Tuning a nanobody against a DUF2322 family protein

The target is a DUF2322 family protein from Acidithiobacillaceae, possibly a single domain of it. The site combines helices, a strand and loops, offering hydrophobic patches and exposed backbone with a few charged residues.

Target sequence: MTYQQGTTMSTTTLPNIDHVCKLLLYGGPLAQLQGELVKQPDQEISVAVLYQLALRHGVISPTAAREGLALLAAAGPAGDAGRAILERVLAEGDFLAVRVTR

Starting nanobody: QVQLQESGGGLVQPGGSLRLSCAASGFTFGSYHMYWVRQAPEKGLEWVSTISPDGGSTYYADSVKGRFTVSRDNAKNTLYLQMNSLKPEDAAQYYCAKFGSLDDEPDPAYRGQGTQVTVSS

Modelled complex:
Amino acid sequence: MTYQQGTTMSTTTLPNIDHVCKLLLYGGPLAQLQGELVKQPDQEISVAVLYQLALRHGVISPTAAREGLALLAAAGPAGDAGRAILERVLAEGDFLAVRVTR
Amino acid sequence: QVQLQESGGGLVQPGGSLRLSCAASGFTFGSYHMYWVRQAPEKGLEWVSTISPDGGSTYYADSVKGRFTVSRDNAKNTLYLQMNSLKPEDAAQYYCAKFGSLDDEPDPAYRGQGTQVTVSS
Repeated sequence: MTYQQGTTMSTTTLPNIDHVCKLLLYGGPLAQLQGELVKQPDQEISVAVLYQLALRHGVISPTAAREGLALLAAAGPAGDAGRAILERVLAEGDFLAVRVTR
Repeated sequence: QVQLQESGGGLVQPGGSLRLSCAASGFTFGSYHMYWVRQAPEKGLEWVSTISPDGGSTYYADSVKGRFTVSRDNAKNTLYLQMNSLKPEDAAQYYCAKFGSLDDEPDPAYRGQGTQVTVSS
């Protein structure tokens, strides 16, 4: 894991994700399951950032996605999964609902 | 049961204004982010605006920023969208929507039946 919990990014501290097993990602108000993001050592910052976006914005809208890409800009390979998801939100103009599994 | 009922749509000229309302029941309204989405004919759903549970944070799609204002009255369980400077490209069916809490039991997304906004050029 290469991120520091409690470090301010932009003006926001990344949240604790100890309780998170994975994030389930649902497409728009129809809530179709579109994918998942498993908390693994090599992608913990992707999970933390997407979880934070859902806390702040409720859903991962294009606006949330731009914020998340900025947060992941220096994350290296651990940010790859998060960036791919957020780039798809921007490209599609859609949004994702997030659910946590424990 | 979760119910969302949109109202306030209609026919307006370009540059005009409309105020949409969404009456909510069947859940603790003030505990949830609320959303406006819209759908034009033969297009997918487009996110328009989000408001946080206490109303303290608002977010807008670039296409409506500066023209639309989302608000909520948690005492009345009502969500609002003030739409100013309306353009033909804003014509769509507008829906309010709710999603489940991030850490709660799985909760499906809900939307109402929608209200039509028509902008005649």

Every structure and binding effect here comes from computing and assessing models of the complex, not from measurement. Residues are numbered sequentially along each chain, not by an antibody scheme.

At the start, the binder's CDR1 and CDR2 loops meet the target's R56 to V59 stretch. Its framework covers target P29, S61 to T63 and F95, while CDR3 reaches the target's Y51 helix and A97 to V100 strand. Each candidate alters the working design, meaning the best so far.

What happens when G100S and L102F are made together in CDR3? Binder G100 has no steady contact, while L102 rests against target Y51, A54, L55, V98 and V100 and shares a backbone hydrogen bond with V100.

Result: Predicted affinity decreases. F102 keeps most of the packing, but its backbone bond moves to target V98, which S100 grazes. Binder S101 gains hydrogen bonds to the backbone of target G58 and V98. The larger ring may displace the loop, although neither mutation is tested alone.

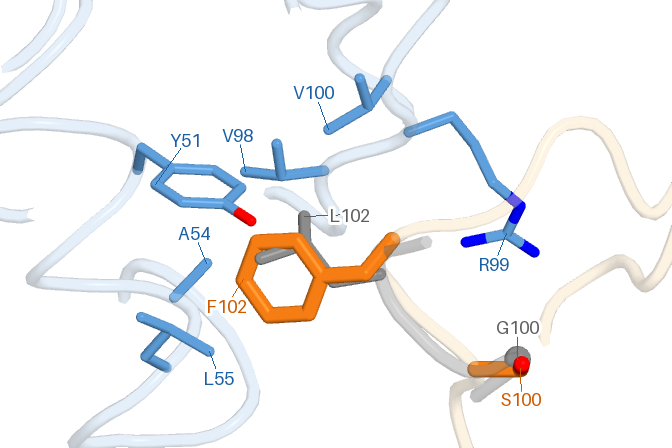
L102F and G100S by target Y51, A54, L55 and V98 to V100, with old side chains gray, new ones orange and target residues blue. Only one of the repeated predictions is pictured each time, with dashes for its possible hydrogen bonds; the discussion ignores those that don't recur across predictions.

Can glutamine stand in for histidine in CDR1, as H33Q? Binder H33 hydrogen-bonds to the backbone of target R56 and lies against H57 and G58.

Result: The mutation is predicted to be deleterious, and the binder cannot be placed reliably. Glutamine can form hydrogen bonds too, so the ring's shape may matter.

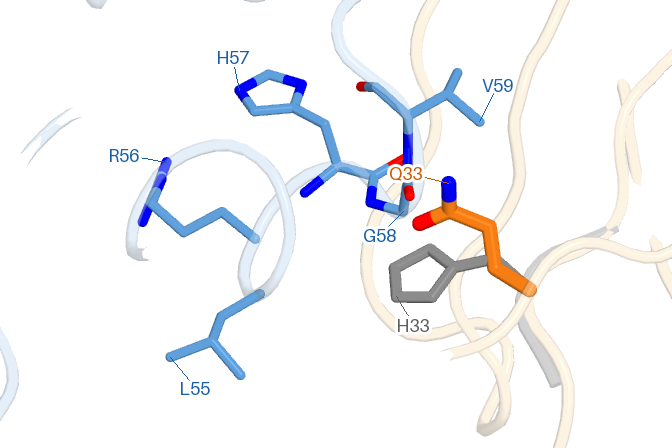
H33Q, overlaid on the earlier pose, beside target L55 to V59.

What does removing a CDR3 charge with D107G do? Binder D107 only brushes target R99.

Result: The change is predicted to be neutral and is not kept. G107 has no steady contact, suggesting that the glancing charge pair contributes little.

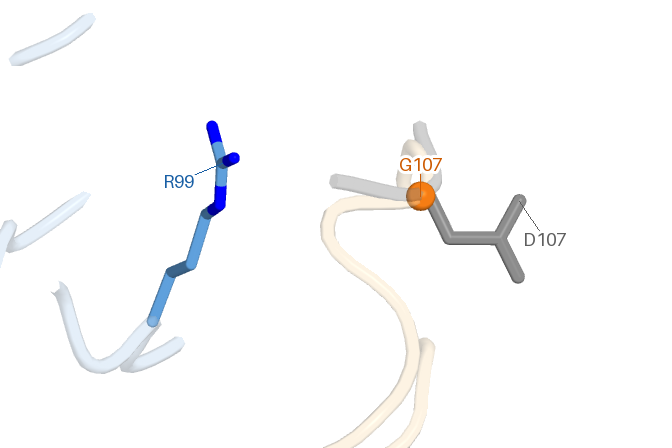
D107G beside target R99.

How does G100R fare, putting a long, positive side chain at a CDR3 position without a steady target partner?

Result: Predicted affinity decreases sharply, and no dependable pose emerges. Arginine may crowd the loop or be repelled by nearby target R99.

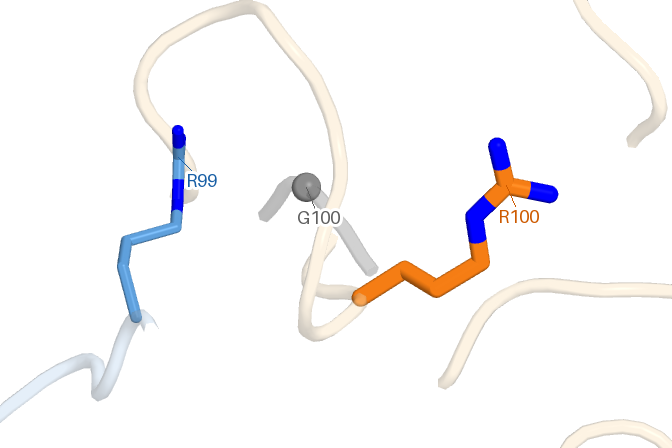
G100R, overlaid on the earlier pose, near target R99.

What follows from swapping a hydroxyl for a methyl with T50V in CDR2? Binder T50 makes only faint contact with target H57.

Result: Predicted affinity decreases, and the binder's placement is uncertain. So slight an original contact does not explain the loss.

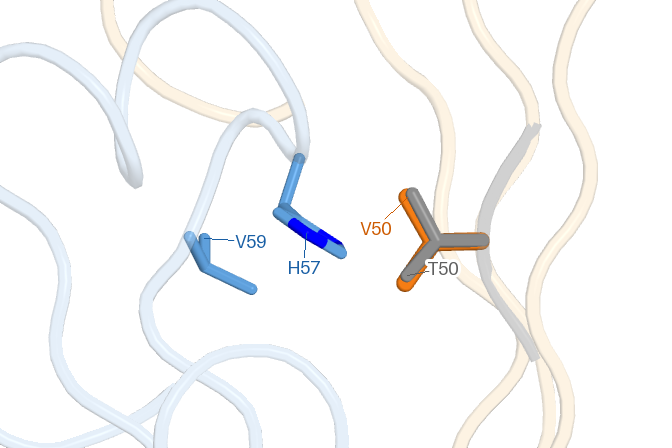
T50V, overlaid on the earlier pose, near target H57 and V59.

What if L102A shortens the leucine that sits among target Y51, A54, L55, V98 and V100?

Result: This is predicted to be deleterious, with no trustworthy pose. Alanine is probably too small to cover this hydrophobic patch between helix and strand.

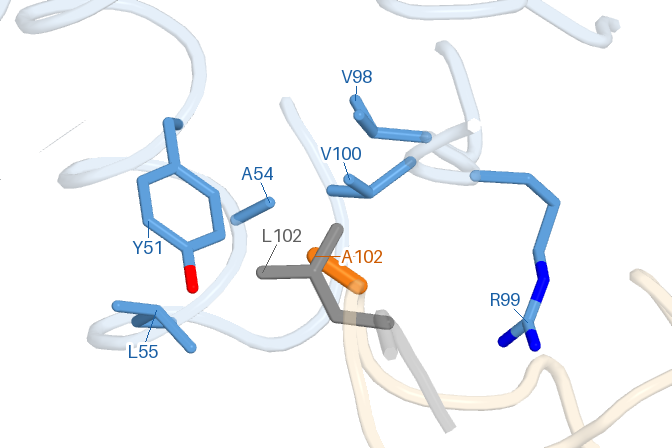
L102A with target Y51, A54, L55 and V98 to V100.

How does CDR3 respond to F99L? The ring of binder F99 touches target G28, P29, V59, F95 and A97.

Result: Predicted affinity is about unchanged, so the starting sequence remains the working design. L99 keeps only target V59 and A97, which suggests that the ring's other contacts are dispensable.

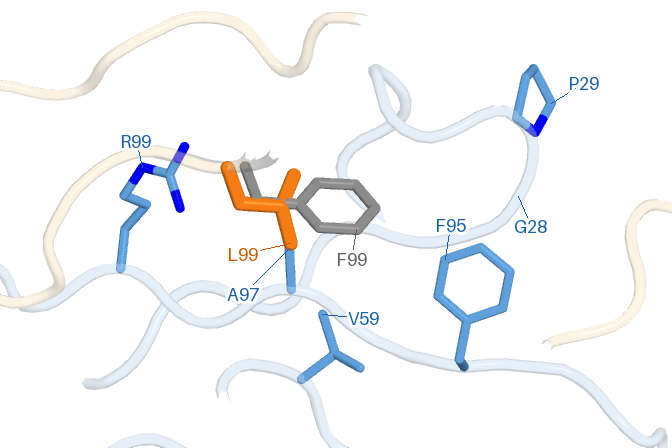
F99L with target G28, P29, V59, F95, A97 and R99.

And what of F99V, which replaces the same ring with a still smaller side chain?

Result: Predicted affinity increases, and F99V enters the working design. Like leucine, valine contacts target V59 and A97, so contacts alone do not explain its advantage. Its compact, beta-branched shape may suit the base of CDR3.

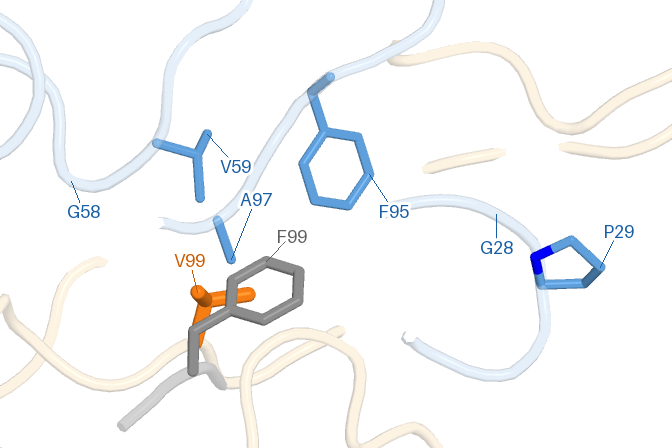
F99V with target G28, P29, G58, V59, F95 and A97.

Can leucine replace an aromatic ring in CDR2, as Y59L? Binder Y59 leans on target H57.

Result: The mutation is predicted to be strongly deleterious, even though L59 touches both H57 and T63 of the target. A flat ring probably fits against the histidine in a way that leucine cannot.

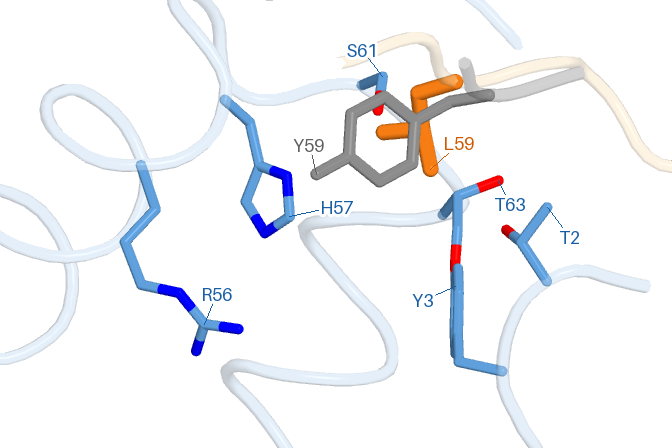
Y59L with target residues including R56, H57, S61 and T63.

What do two aromatic substitutions, H33Y and V99F, do together? Binder H33 engages target R56, H57 and G58, while binder V99 meets target V59 and A97.

Result: Predicted affinity decreases greatly, and the pose shifts. Y33 now sits on target V59 and F95, without the bond to R56, and F99 spreads across target Y26, A31, V59 and F95 to A97. Binder T50 and S101 gain contacts, while Y35, V37 and W47 lose some. The added bulk may push the binder out of position, but the blame cannot be assigned to one mutation.

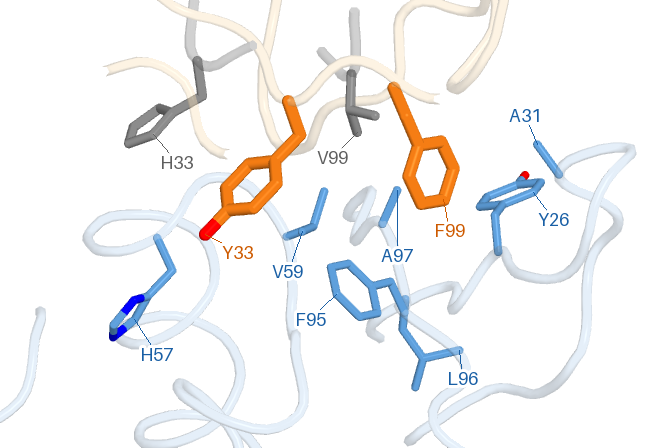
H33Y and V99F with target Y26, A31, H57, V59 and F95 to A97.

How does a purely hydrophobic side chain, H33L, compare with the histidine that bonds to the backbone of target R56?

Result: A large decrease in affinity is predicted, with no well-defined pose. Together with glutamine's result, this suggests that the position needs both a compact ring and a hydrogen bond.

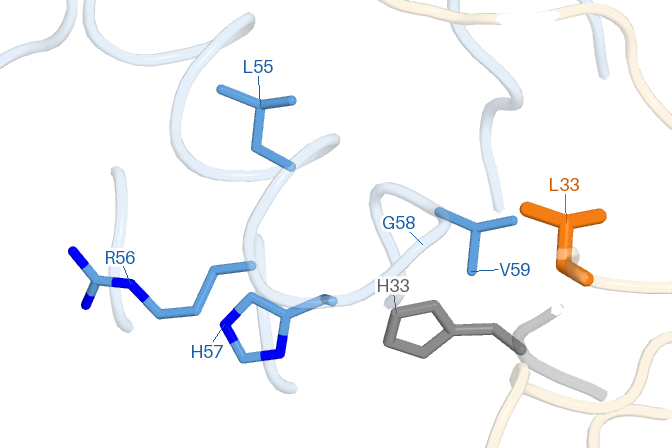
H33L beside target L55 to V59.

What comes of pairing V99L with P108S in CDR3? Binder V99 contacts target V59 and A97, and P108 rests on target Y26 and A31.

Result: The pair is predicted to be highly deleterious. L99 keeps the same partners, but S108 has no steady contact, and binder W47 loses a backbone hydrogen bond with target G93. Earlier candidates put leucine behind valine at 99, and losing proline's packing and stiffness may add to that cost.

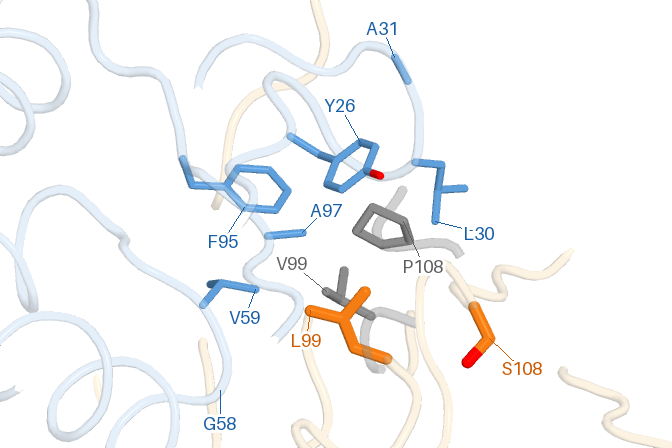
V99L and P108S with target residues including Y26, A31, V59 and A97.

What does an acid do in CDR1, as Y35D? Binder Y35 lies over target G58 and V59 and hydrogen-bonds to the backbone of H57 and V59.

Result: Predicted affinity decreases steeply, and the model settles on no reliable arrangement. Aspartate probably lacks the reach for those bonds and puts a charge against a largely nonpolar surface.

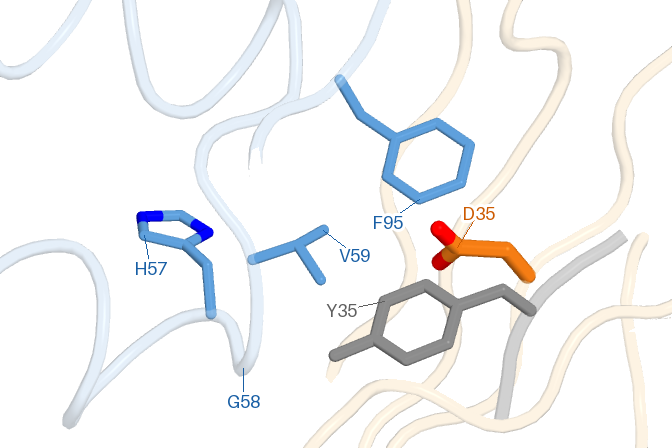
Y35D with target H57, G58, V59 and F95.

Can arginine, through Y59R, take the tyrosine's place against target H57?

Result: This is predicted to be strongly deleterious, leaving the pose in doubt. As with leucine, the missing aromatic ring is a likely cause, and a positive charge near target R56 may also hurt.

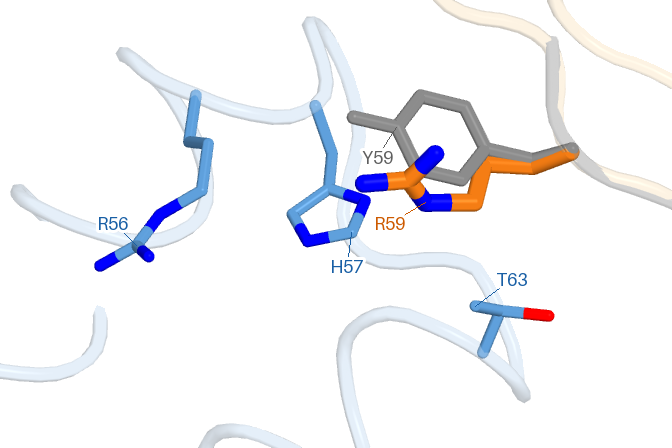
Y59R, overlaid on the earlier pose, near target R56, H57 and T63.

What happens when G100P restricts the CDR3 backbone at a glycine with no steady target contact?

Result: The mutation is predicted to be beneficial and joins F99V in the working design. P100 has no steady contact either, but binder L45 gains packing with target F95, and binder Y59 with target R56, while W47 loses its backbone bond to target G93. Proline may hold the loop in a favorable shape, which serine and arginine would not enforce.

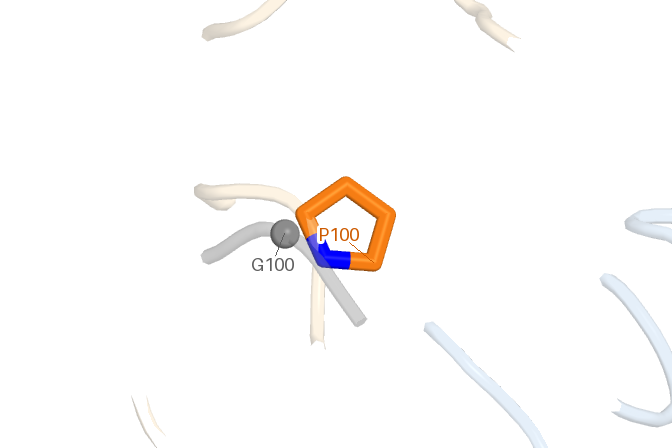
G100P, with no target residue close enough to be drawn.

What do L102P and A109G do together in CDR3? Binder L102 covers target Y51, A54, L55, V98 and V100, with a backbone bond to V100. Binder A109 lies against target P29, L30 and A31, with a backbone bond to P29.

Result: Predicted affinity increases, and both mutations are kept. P102 retains target Y51, L55 and V98 and the bond to V100, while G109 only skims alanine's former partners. Binder D103 regains contacts seen at the start, bonding to target H19 and Y51 and packing against Y51. Proline may stiffen the loop while covering more of the patch than alanine can, but the two mutations' effects cannot be separated.

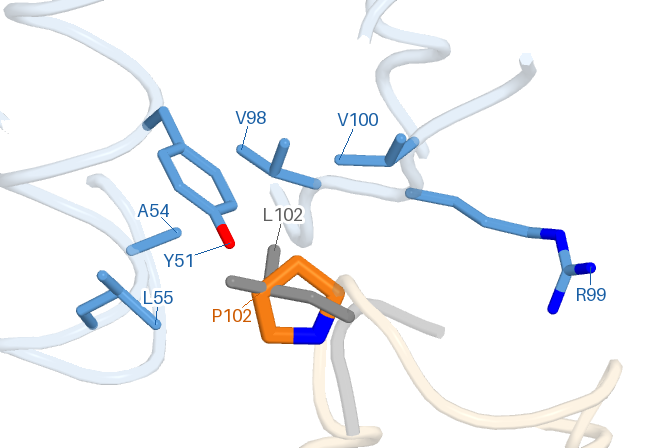
L102P with target Y51, A54, L55 and V98 to V100.

The best design overall carries F99V, G100P, L102P and A109G. Its predicted binding is far better than the starting nanobody's, and its interface is modelled with confidence.

Final sequence: QVQLQESGGGLVQPGGSLRLSCAASGFTFGSYHMYWVRQAPEKGLEWVSTISPDGGSTYYADSVKGRFTVSRDNAKNTLYLQMNSLKPEDAAQYYCAKVPSPDDEPDPGYRGQGTQVTVSS

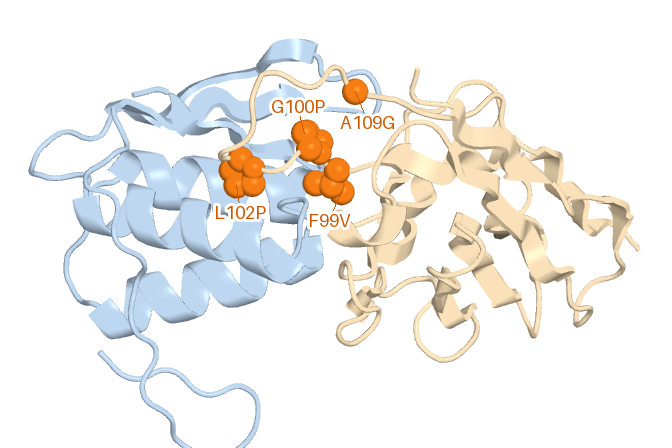
The final complex, with the target pale blue, the binder pale orange and side chains that differ from the start as orange spheres.

Along the target's R56 to V59 stretch, the predictions favor rings that can also hydrogen-bond: histidine at binder position 33 and tyrosine at 35 and 59. The framework, never varied here, adds support, with V37, L45 and W47 against target F95 and D62 in a salt bridge with target R66.

In CDR3, the predictions favor compact hydrophobic residues that restrict the backbone: valine at 99, proline at 100 and, in combination with G109, proline at 102. Binder position 102 should cover target Y51, L55 and V98 and keep its backbone bond to V100, with binder D103 reaching target H19 and Y51. The predictions argue against replacing the binder's H33, Y35 or Y59, placing arginine at 100, trimming 102 to alanine or changing T50 to valine, and less certainly against giving up P108.